Shaping a nanobody against a Streptomyces GAF domain-containing protein

The target is a GAF domain-containing protein from Streptomyces, possibly just one domain of it. Its site is a mostly helical surface of hydrophobic and charged side chains, with an adjoining loop near the end of the chain. Structures and binding effects here are model predictions, and experiments might show something different.

Target sequence: MRLLGRSGDGAAAEDFGFLGLLLAGDRDIAGFVERTIGQVVAYDERRGTDLLRTLDAYFTCGMSPARTKDELHVHVNTVAQRLERVGRLLGEDWQSPARALEIQLALRLHRLSAPPRH

Starting nanobody sequence: QVQLQESGGGLVQAGGSLRLSCAKSGRSLIVFIMGWFRQAPGKEREFVAAIRLSNDETNYADSVKGRFTILRDKGMNTAYLQMNSLEPEDTAVYYCAALTRLGTDWRPMNFWGQGTQVTVSS

Folding the sequences together gives this model.
């Protein structure tokens, strides 16, 4: 079965985005997660910010800044500033349907890879 | 949920070569980095080599550069440590390790194998 309906094309797994994740196996999962949200993780590590947590809450709250600020207990302007920074890191199209789906998948996969309990 | 199984240790003469293998099992966690550490008697565990699975970027301790090579099998979730030009000072228990947290820091490995003994005789 051809997942995208293409006939025998030898395209690399990264050319398919999250569909390439389904085709390439376990190690491409790590690459997918790193390529998708790695810049946000690195920024948070370098600057001591909460962009990844904000991004996760944003999607969990239905892409609503108003609900996101309530979930995070910050001002809505803080959510907006953080999301603007996310856009600079991930690209201006990050909220497009295809990109948003990829980011949500990467966030879910990253959450499942959290360290063992203390 | 991640289990690491080392193999390939043993006794070898100085100047010889040995290849260690580490098989990863468990399907619930993403591994971002696999690596090798070693511990000689009376010493602290020390870093040897690591490979980032997303892009095959490698990192080596200065004491093993040029002699050891970390490799992985892209299809089998196996990492290897090829050890050439072995010296008696390489004698240690070698541990496979894995990092399952995304980040820029290589050192806080959170899963460890049981270790395999490598003994280099002069």
């Amino acid at each position: 079965m051809r997942l995208l309906g293409r006939s025998g094309d030898g395209a690399a797994a990264e050319d398919f985005g999250f569909l390439g994740l389904l085709l390439a196996g376990d190690r491409d999962i790590a690459g997918f997660v790193e390529r998708t949200i790695g810049q946000v993780v690195a920024y948070d590590e370098r600057r001591g910010t909460d962009l990844l947590r904000t991004l996760d809450a944003y999607f969990t709250c239905g892409m609503s800044p108003a609900r996101t600020k309530d979930e995070l207990h910050v001002h809505v302007n803080t959510v907006a500033q953080r999301l603007e920074r996310v856009g600079r890191l991930l690209g201006e199209d990050w909220q497009s349907p295809a990109r948003a789906l990829e980011i949500q998948l990467a966030l879910r996969l990253h959450r499942l890879s959290a360290p063992p309990r203390h | 949920q991640v289990q690491l199984q080392e193999s390939g240790g043993g006794l070898v003469q100085a100047g010889g070569s040995l290849r260690l293998s580490c098989a990863k099992s468990g399907r619930s966690l993403i591994v971002f980095i696999m690596g090798w550490f070693r511990q000689a008697p009376g010493k602290e565990r020390e870093f040897v080599a690591a490979i980032r699975l997303s892009n095959d970027e490698t990192n080596y301790a200065d004491s093993v550069k040029g002699r050891f090579t970390i490799l992985r099998d892209k299809g089998m979730n196996t990492a290897y440590l090829q050890m050439n030009s072995l010296e008696p000072e390489d004698t240690a228990v070698y541990y496979c390790a894995a990092l399952t947290r995304l980040g820029t820091d290589w050192r806080p490995m959170n899963f460890w194998g049981q270790g395999t003994q490598v003994t280099v005789s002069s």

Residues are numbered sequentially along each chain, without an antibody numbering scheme. All mutations are in the binder. Each variant is built on the running best and compared with it, beginning with the starting design.

Do Leu29Ile and Asn110Ile hurt binding? Yes, predicted binding is much weaker. In the starting design, Leu29 in CDR1 grazes the target's Leu112 and Ser113, while Asn110 in CDR3 brushes its Pro115. The variant has no reliable pose, and such light contacts do not explain the loss. The starting design stays.

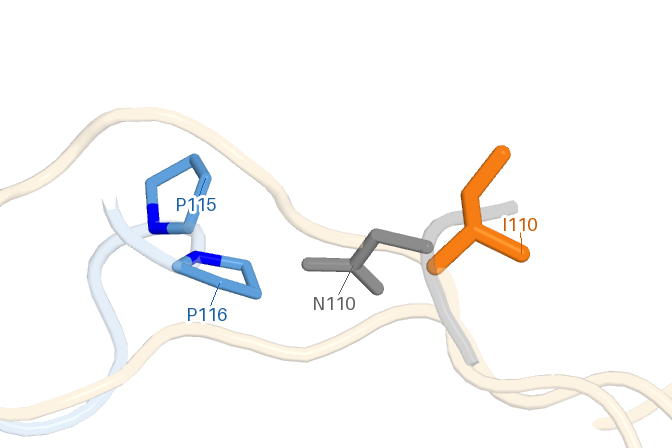
Asn110Ile is overlaid on the earlier pose near target Pro115 and Pro116, with the old side chain gray, the new one orange and target residues blue. In every panel, a dashed line is a polar contact in that particular model; a bond that most other predictions lack is treated as absent in the text.

Do Phe32His and Leu102Tyr weaken the interaction? Yes, the modelled interaction weakens sharply. Phe32 in CDR1 rests against the target's Ala30, Val33 and Glu34, and Leu102 in CDR3 against its Glu34, Ile37, Val41 and His110. Both replacements bring polar groups to a largely hydrophobic patch, which may be why no dependable pose emerges. Neither is kept.

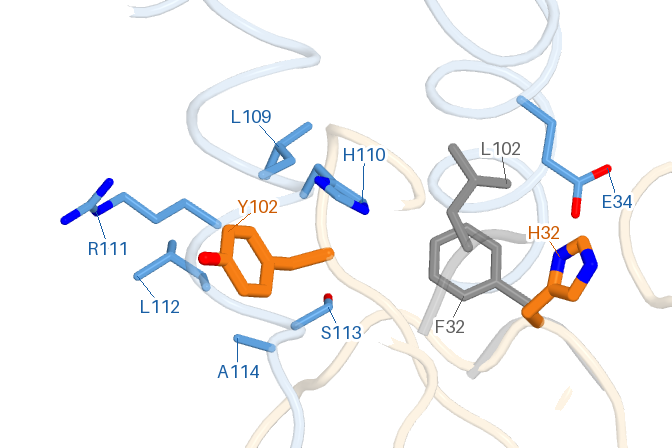
Leu102Tyr and Phe32His are overlaid on the earlier pose near target Glu34, Leu109 and His110.

Is there any binding benefit from Thr100Ser and Arg101Leu? None, as the pair is a large predicted liability. In CDR3, Thr100 lightly touches the target's Ser113, and Arg101 its Pro115. The mutations remove a methyl group and a positive charge, but with no trustworthy pose the cause is unclear. The pair is dropped.

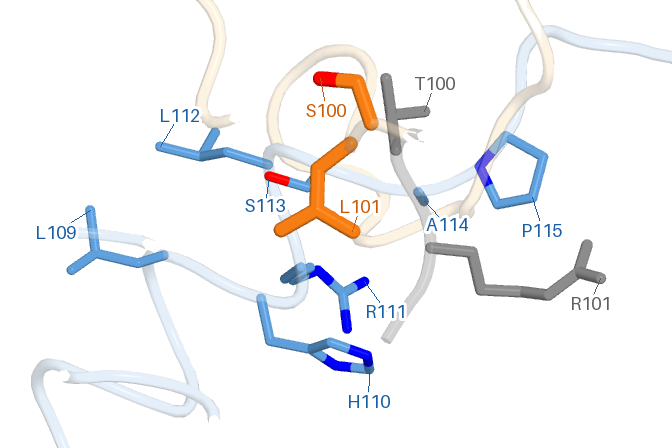
Arg101Leu and Thr100Ser are overlaid on the earlier pose near target Ser113, Ala114 and Pro115.

Does the variant with Leu99Gln and Asp105Asn bind the target more tightly than the running best? Yes, it is predicted to. CDR3 position 99 makes no lasting target contact as either residue. Asp105 makes none either, whereas Asn105 just reaches the target's Glu45. Removing a negative charge near that glutamate may ease repulsion, though Gln99 could also contribute. This variant becomes the running best.

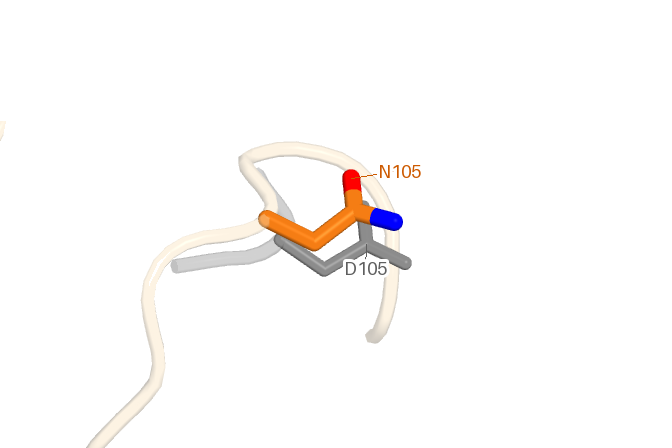
Asp105Asn is shown with no target residue close enough to draw.

How do Ile30Thr and Leu102Phe affect recognition of the target? Predicted recognition suffers badly. Ile30 in CDR1 nestles against the target's Ile29, Ala30, Leu109 and Ser113. Leu102 fills its patch and, in the running best, makes a backbone hydrogen bond to target His110. Threonine may be too polar for the first spot, or phenylalanine too bulky for the second. The variant finds no convincing pose and is set aside.

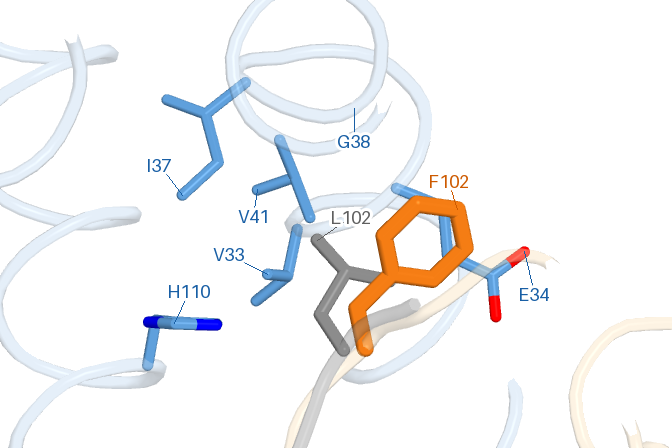
Leu102Phe is shown with target Val33, Glu34, Ile37, Val41 and His110.

Do Ser54Lys and Leu102Phe hurt binding? Yes, the predicted loss is large. Ser54 in CDR2 hydrogen-bonds to the target's Glu34, which Leu102 also lies against. Lysine could in principle pair with that glutamate, but no reliable pose forms. The recurrence of Phe102 casts suspicion on the ring without clearing the lysine. Both are discarded.

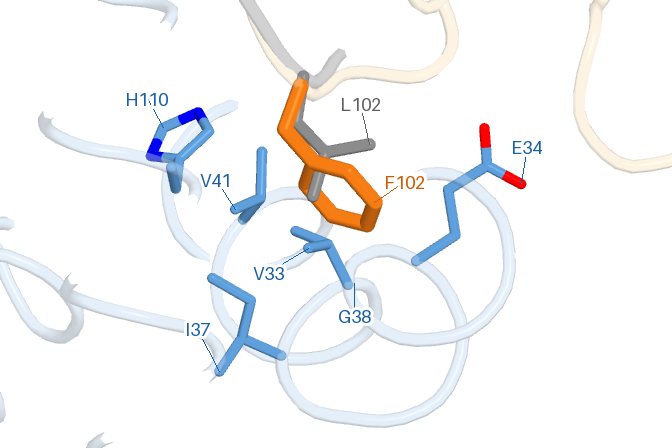
Leu102Phe is overlaid on the earlier pose among target Glu34, Ile37, Val41 and His110.

Do Thr100Ser and Arg101Leu weaken the interaction when made on the present running best? Yes, the computed interaction is far weaker. Ser100 keeps threonine's hydrogen bond to the backbone of target Ser113 and also packs against that residue. Arg101 here lies against target Ala114 and hydrogen-bonds to the Pro115 backbone, though it sits near the like-charged target Arg117. Leu101 touches Ala114 and Pro115 but cannot make the side-chain bond, which may matter more than relieving the repulsion. The running best is unchanged.

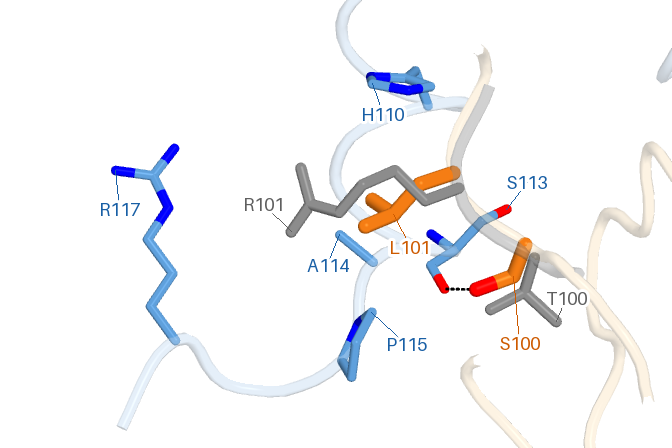
Arg101Leu and Thr100Ser are shown with target Ser113, Ala114, Pro115 and Arg117.

Is there any binding benefit from Arg52Pro and Leu102Ala? No, they are expected to be a severe liability. Arg52 in CDR2 forms a salt bridge with the target's Glu34. Proline removes that charge and constrains the backbone, while alanine removes most of the side chain that meets target Ile37 and Val41. Either change could account for the lack of a credible pose, and neither is kept.

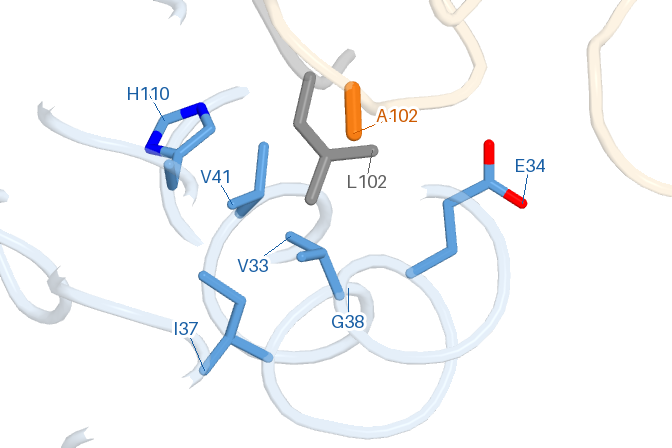
Leu102Ala is overlaid on the earlier pose near target Glu34, Ile37, Val41 and His110.

Does the variant with Arg101Lys and Leu102Ala bind more tightly than the running best? No, modelled binding is much weaker. Lys101 keeps the charge but loses the hydrogen bond to target Pro115, only skimming that residue and His110. Ala102 merely grazes target Val33, Val41 and His110, without leucine's backbone hydrogen bond. The pose shifts, and the binder's Phe32 loses its contact with His110, suggesting that this stretch of CDR3 helps seat the whole binder. The variant is dropped.

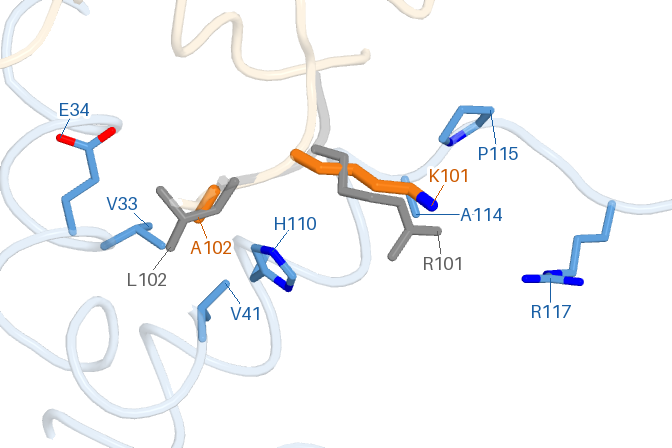
Leu102Ala and Arg101Lys are shown with target Val33, Val41, His110 and Pro115.

What do Ile30Val and Gly103Ser do to recognition of the target? Predicted recognition improves. Val30 still lies against the target's Ile29 and Ala30 and has a backbone hydrogen bond to Ser113, but no longer packs against Leu109 or Ser113. In CDR3, Gly103 only brushes target Val41 and Glu45, whereas Ser103 hydrogen-bonds to Glu45. The binder's Thr100 also settles against Ser113, while Leu102 loses target Ile37. The new hydrogen bond is a plausible source of the gain, although the mutations are not separated. Both enter the running best.

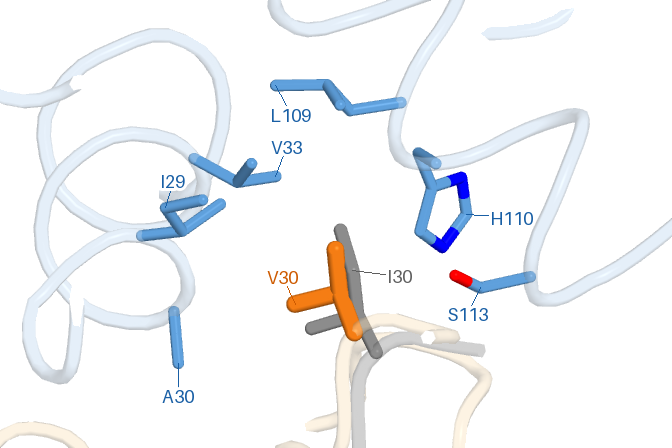
Ile30Val is shown with target Ile29, Ala30, Leu109 and Ser113.

Do Leu29Ser and Ser103Ala hurt binding? Yes, predicted binding falls steeply. Leu29 now rests against the target's Ser113, which the shorter serine hardly reaches. Ala103 lacks the hydroxyl that bonds to target Glu45 and only skims that residue and Val41. The binder's Leu102 regains target Ile37, but apparently this cannot make up for the losses. The running best stands.

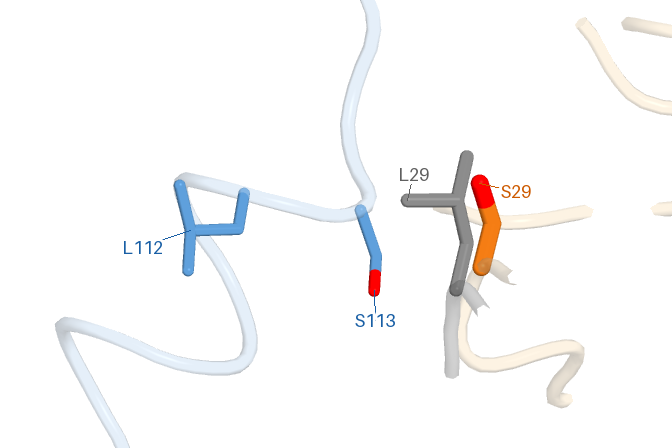
Leu29Ser is shown beside target Leu112 and Ser113.

Do Phe32His and Arg52Glu weaken the interaction? Yes, it is predicted to weaken greatly. In the running best, Phe32 covers the target's Ala30, Val33 and His110, while Arg52 only lightly touches its Glu34. Histidine is less hydrophobic than phenylalanine, and Glu52 would put a negative charge near another. Either may explain why no dependable pose is found. Neither is carried forward.

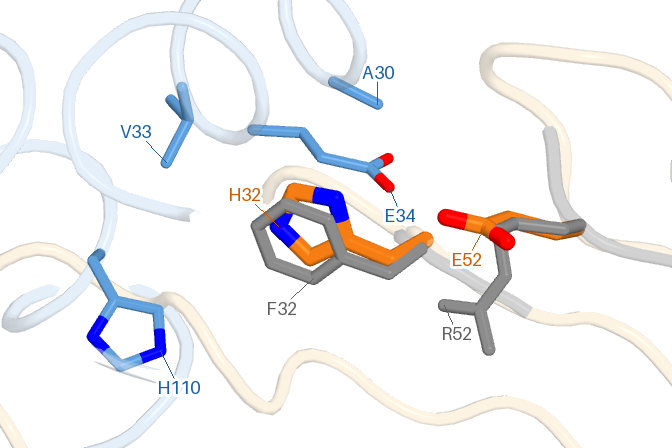
Phe32His and Arg52Glu are overlaid on the earlier pose near target Ala30, Val33, Glu34 and His110.

Is there any binding benefit from Ser54Arg and Arg101Gly? None, and the computed penalty is large. Ser54 touches the target's Ala30 and hydrogen-bonds to Glu34, whereas Arg54 lies against Gly31 and Glu34 and forms a salt bridge with the latter. Arg101 here only brushes target His110, Ala114 and Pro115, and glycine loses the touch on Pro115. The binder's framework Arg72 also ends up near the target's Arg27. That repulsion, or a more flexible CDR3, may outweigh the new salt bridge. The pair is dropped.

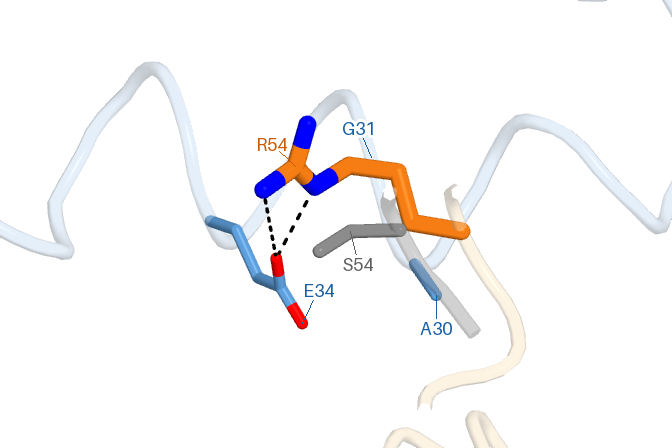
Ser54Arg is shown with target Ala30, Gly31 and Glu34.

Does the variant with Leu29His and Leu53Val bind more tightly than the running best? Yes, modelled binding is tighter. His29 preserves leucine's contact with the target's Ser113. In CDR2, Leu53 has no lasting target contact, but Val53 packs against target Asp26, and the binder's Asp56 gains a salt bridge with target Arg27. A better-seated CDR2 may explain the gain, though His29 could share the credit. This variant becomes the running best.

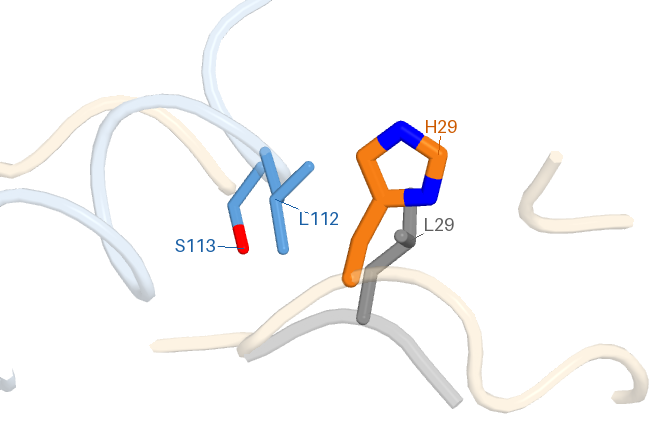
Leu29His is shown beside target Leu112 and Ser113.

How do Arg27Lys and Asn55Trp affect recognition of the target? Recognition is predicted to suffer heavily. The binder's Arg27, in CDR1, has no persistent target contact, and Asn55 in CDR2 just grazes the target's Arg27. A bulky tryptophan might crowd that edge of the site, but the variant has no reliable pose and the contacts do not settle the cause. Both are discarded.

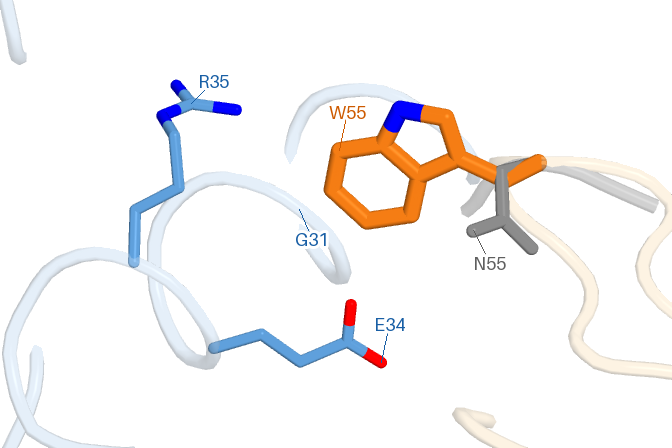
Asn55Trp is overlaid on the earlier pose near target Gly31, Glu34 and Arg35.

Do Val30Ile and Ser103Gly hurt binding? Yes, predicted binding is weaker. With these starting residues restored, Ile30 regains its packing against the target's Leu109 and Ser113, while Gly103 loses the hydrogen bond to target Glu45. The binder's Val53 also moves from target Asp26 to Arg27. The extra packing seems not to repay the lost bond, which fits the result with Ala103. The running best is retained.

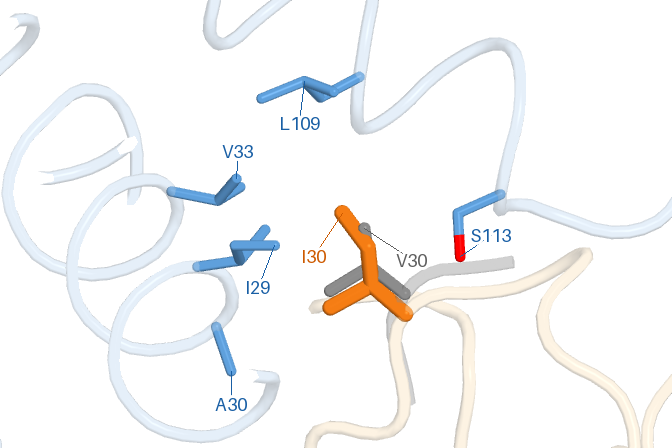
Val30Ile is shown with target Ile29, Ala30, Leu109 and Ser113.

The best design overall carries Leu29His, Ile30Val, Leu53Val, Leu99Gln, Gly103Ser and Asp105Asn. It is predicted to bind far better than the starting design, and its interface is modelled with confidence.

Final nanobody sequence: QVQLQESGGGLVQAGGSLRLSCAKSGRSHVVFIMGWFRQAPGKEREFVAAIRVSNDETNYADSVKGRFTILRDKGMNTAYLQMNSLEPEDTAVYYCAAQTRLSTNWRPMNFWGQGTQVTVSS

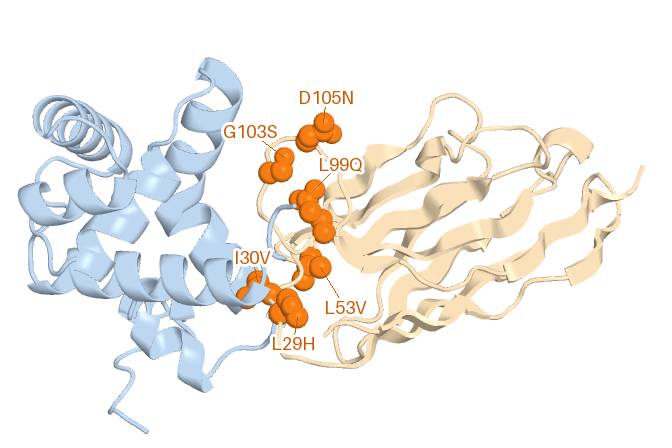
The final complex shows the target in pale blue and the binder in pale orange, with side chains that differ from the start as orange spheres.

Because the mutations come in pairs, the preferences at individual positions remain inferences. At the centre of the site, the predictions favor hydrophobic binder side chains of the right size: Val30 against the target's Ile29 and Ala30, Phe32 against its Ala30, Val33, Glu34 and His110, and Leu102 against its Glu34 and Val41.

Around that centre, they favor polar partners. The target's Glu34 takes a salt bridge from binder Arg52 and a hydrogen bond from Ser54, while its Glu45 takes hydrogen bonds from Ser103 and Thr104, with neutral Asn105 preferred nearby. Binder Val53 meets target Asp26, which also pairs with framework Arg72, and Asp56 pairs with target Arg27. At the target's C-terminal end, binder His29 rests on Ser113, Thr100 and Arg101 hydrogen-bond to the backbone at Ser113 and Pro115, and Asn110 lies against Pro115.

The predictions argue against aromatic rings or alanine at binder position 102, threonine at 30, histidine at 32, and long basic or bulky side chains at 54 and 55. They also disfavor replacing Arg52 or Arg101, or losing the hydroxyl at 103.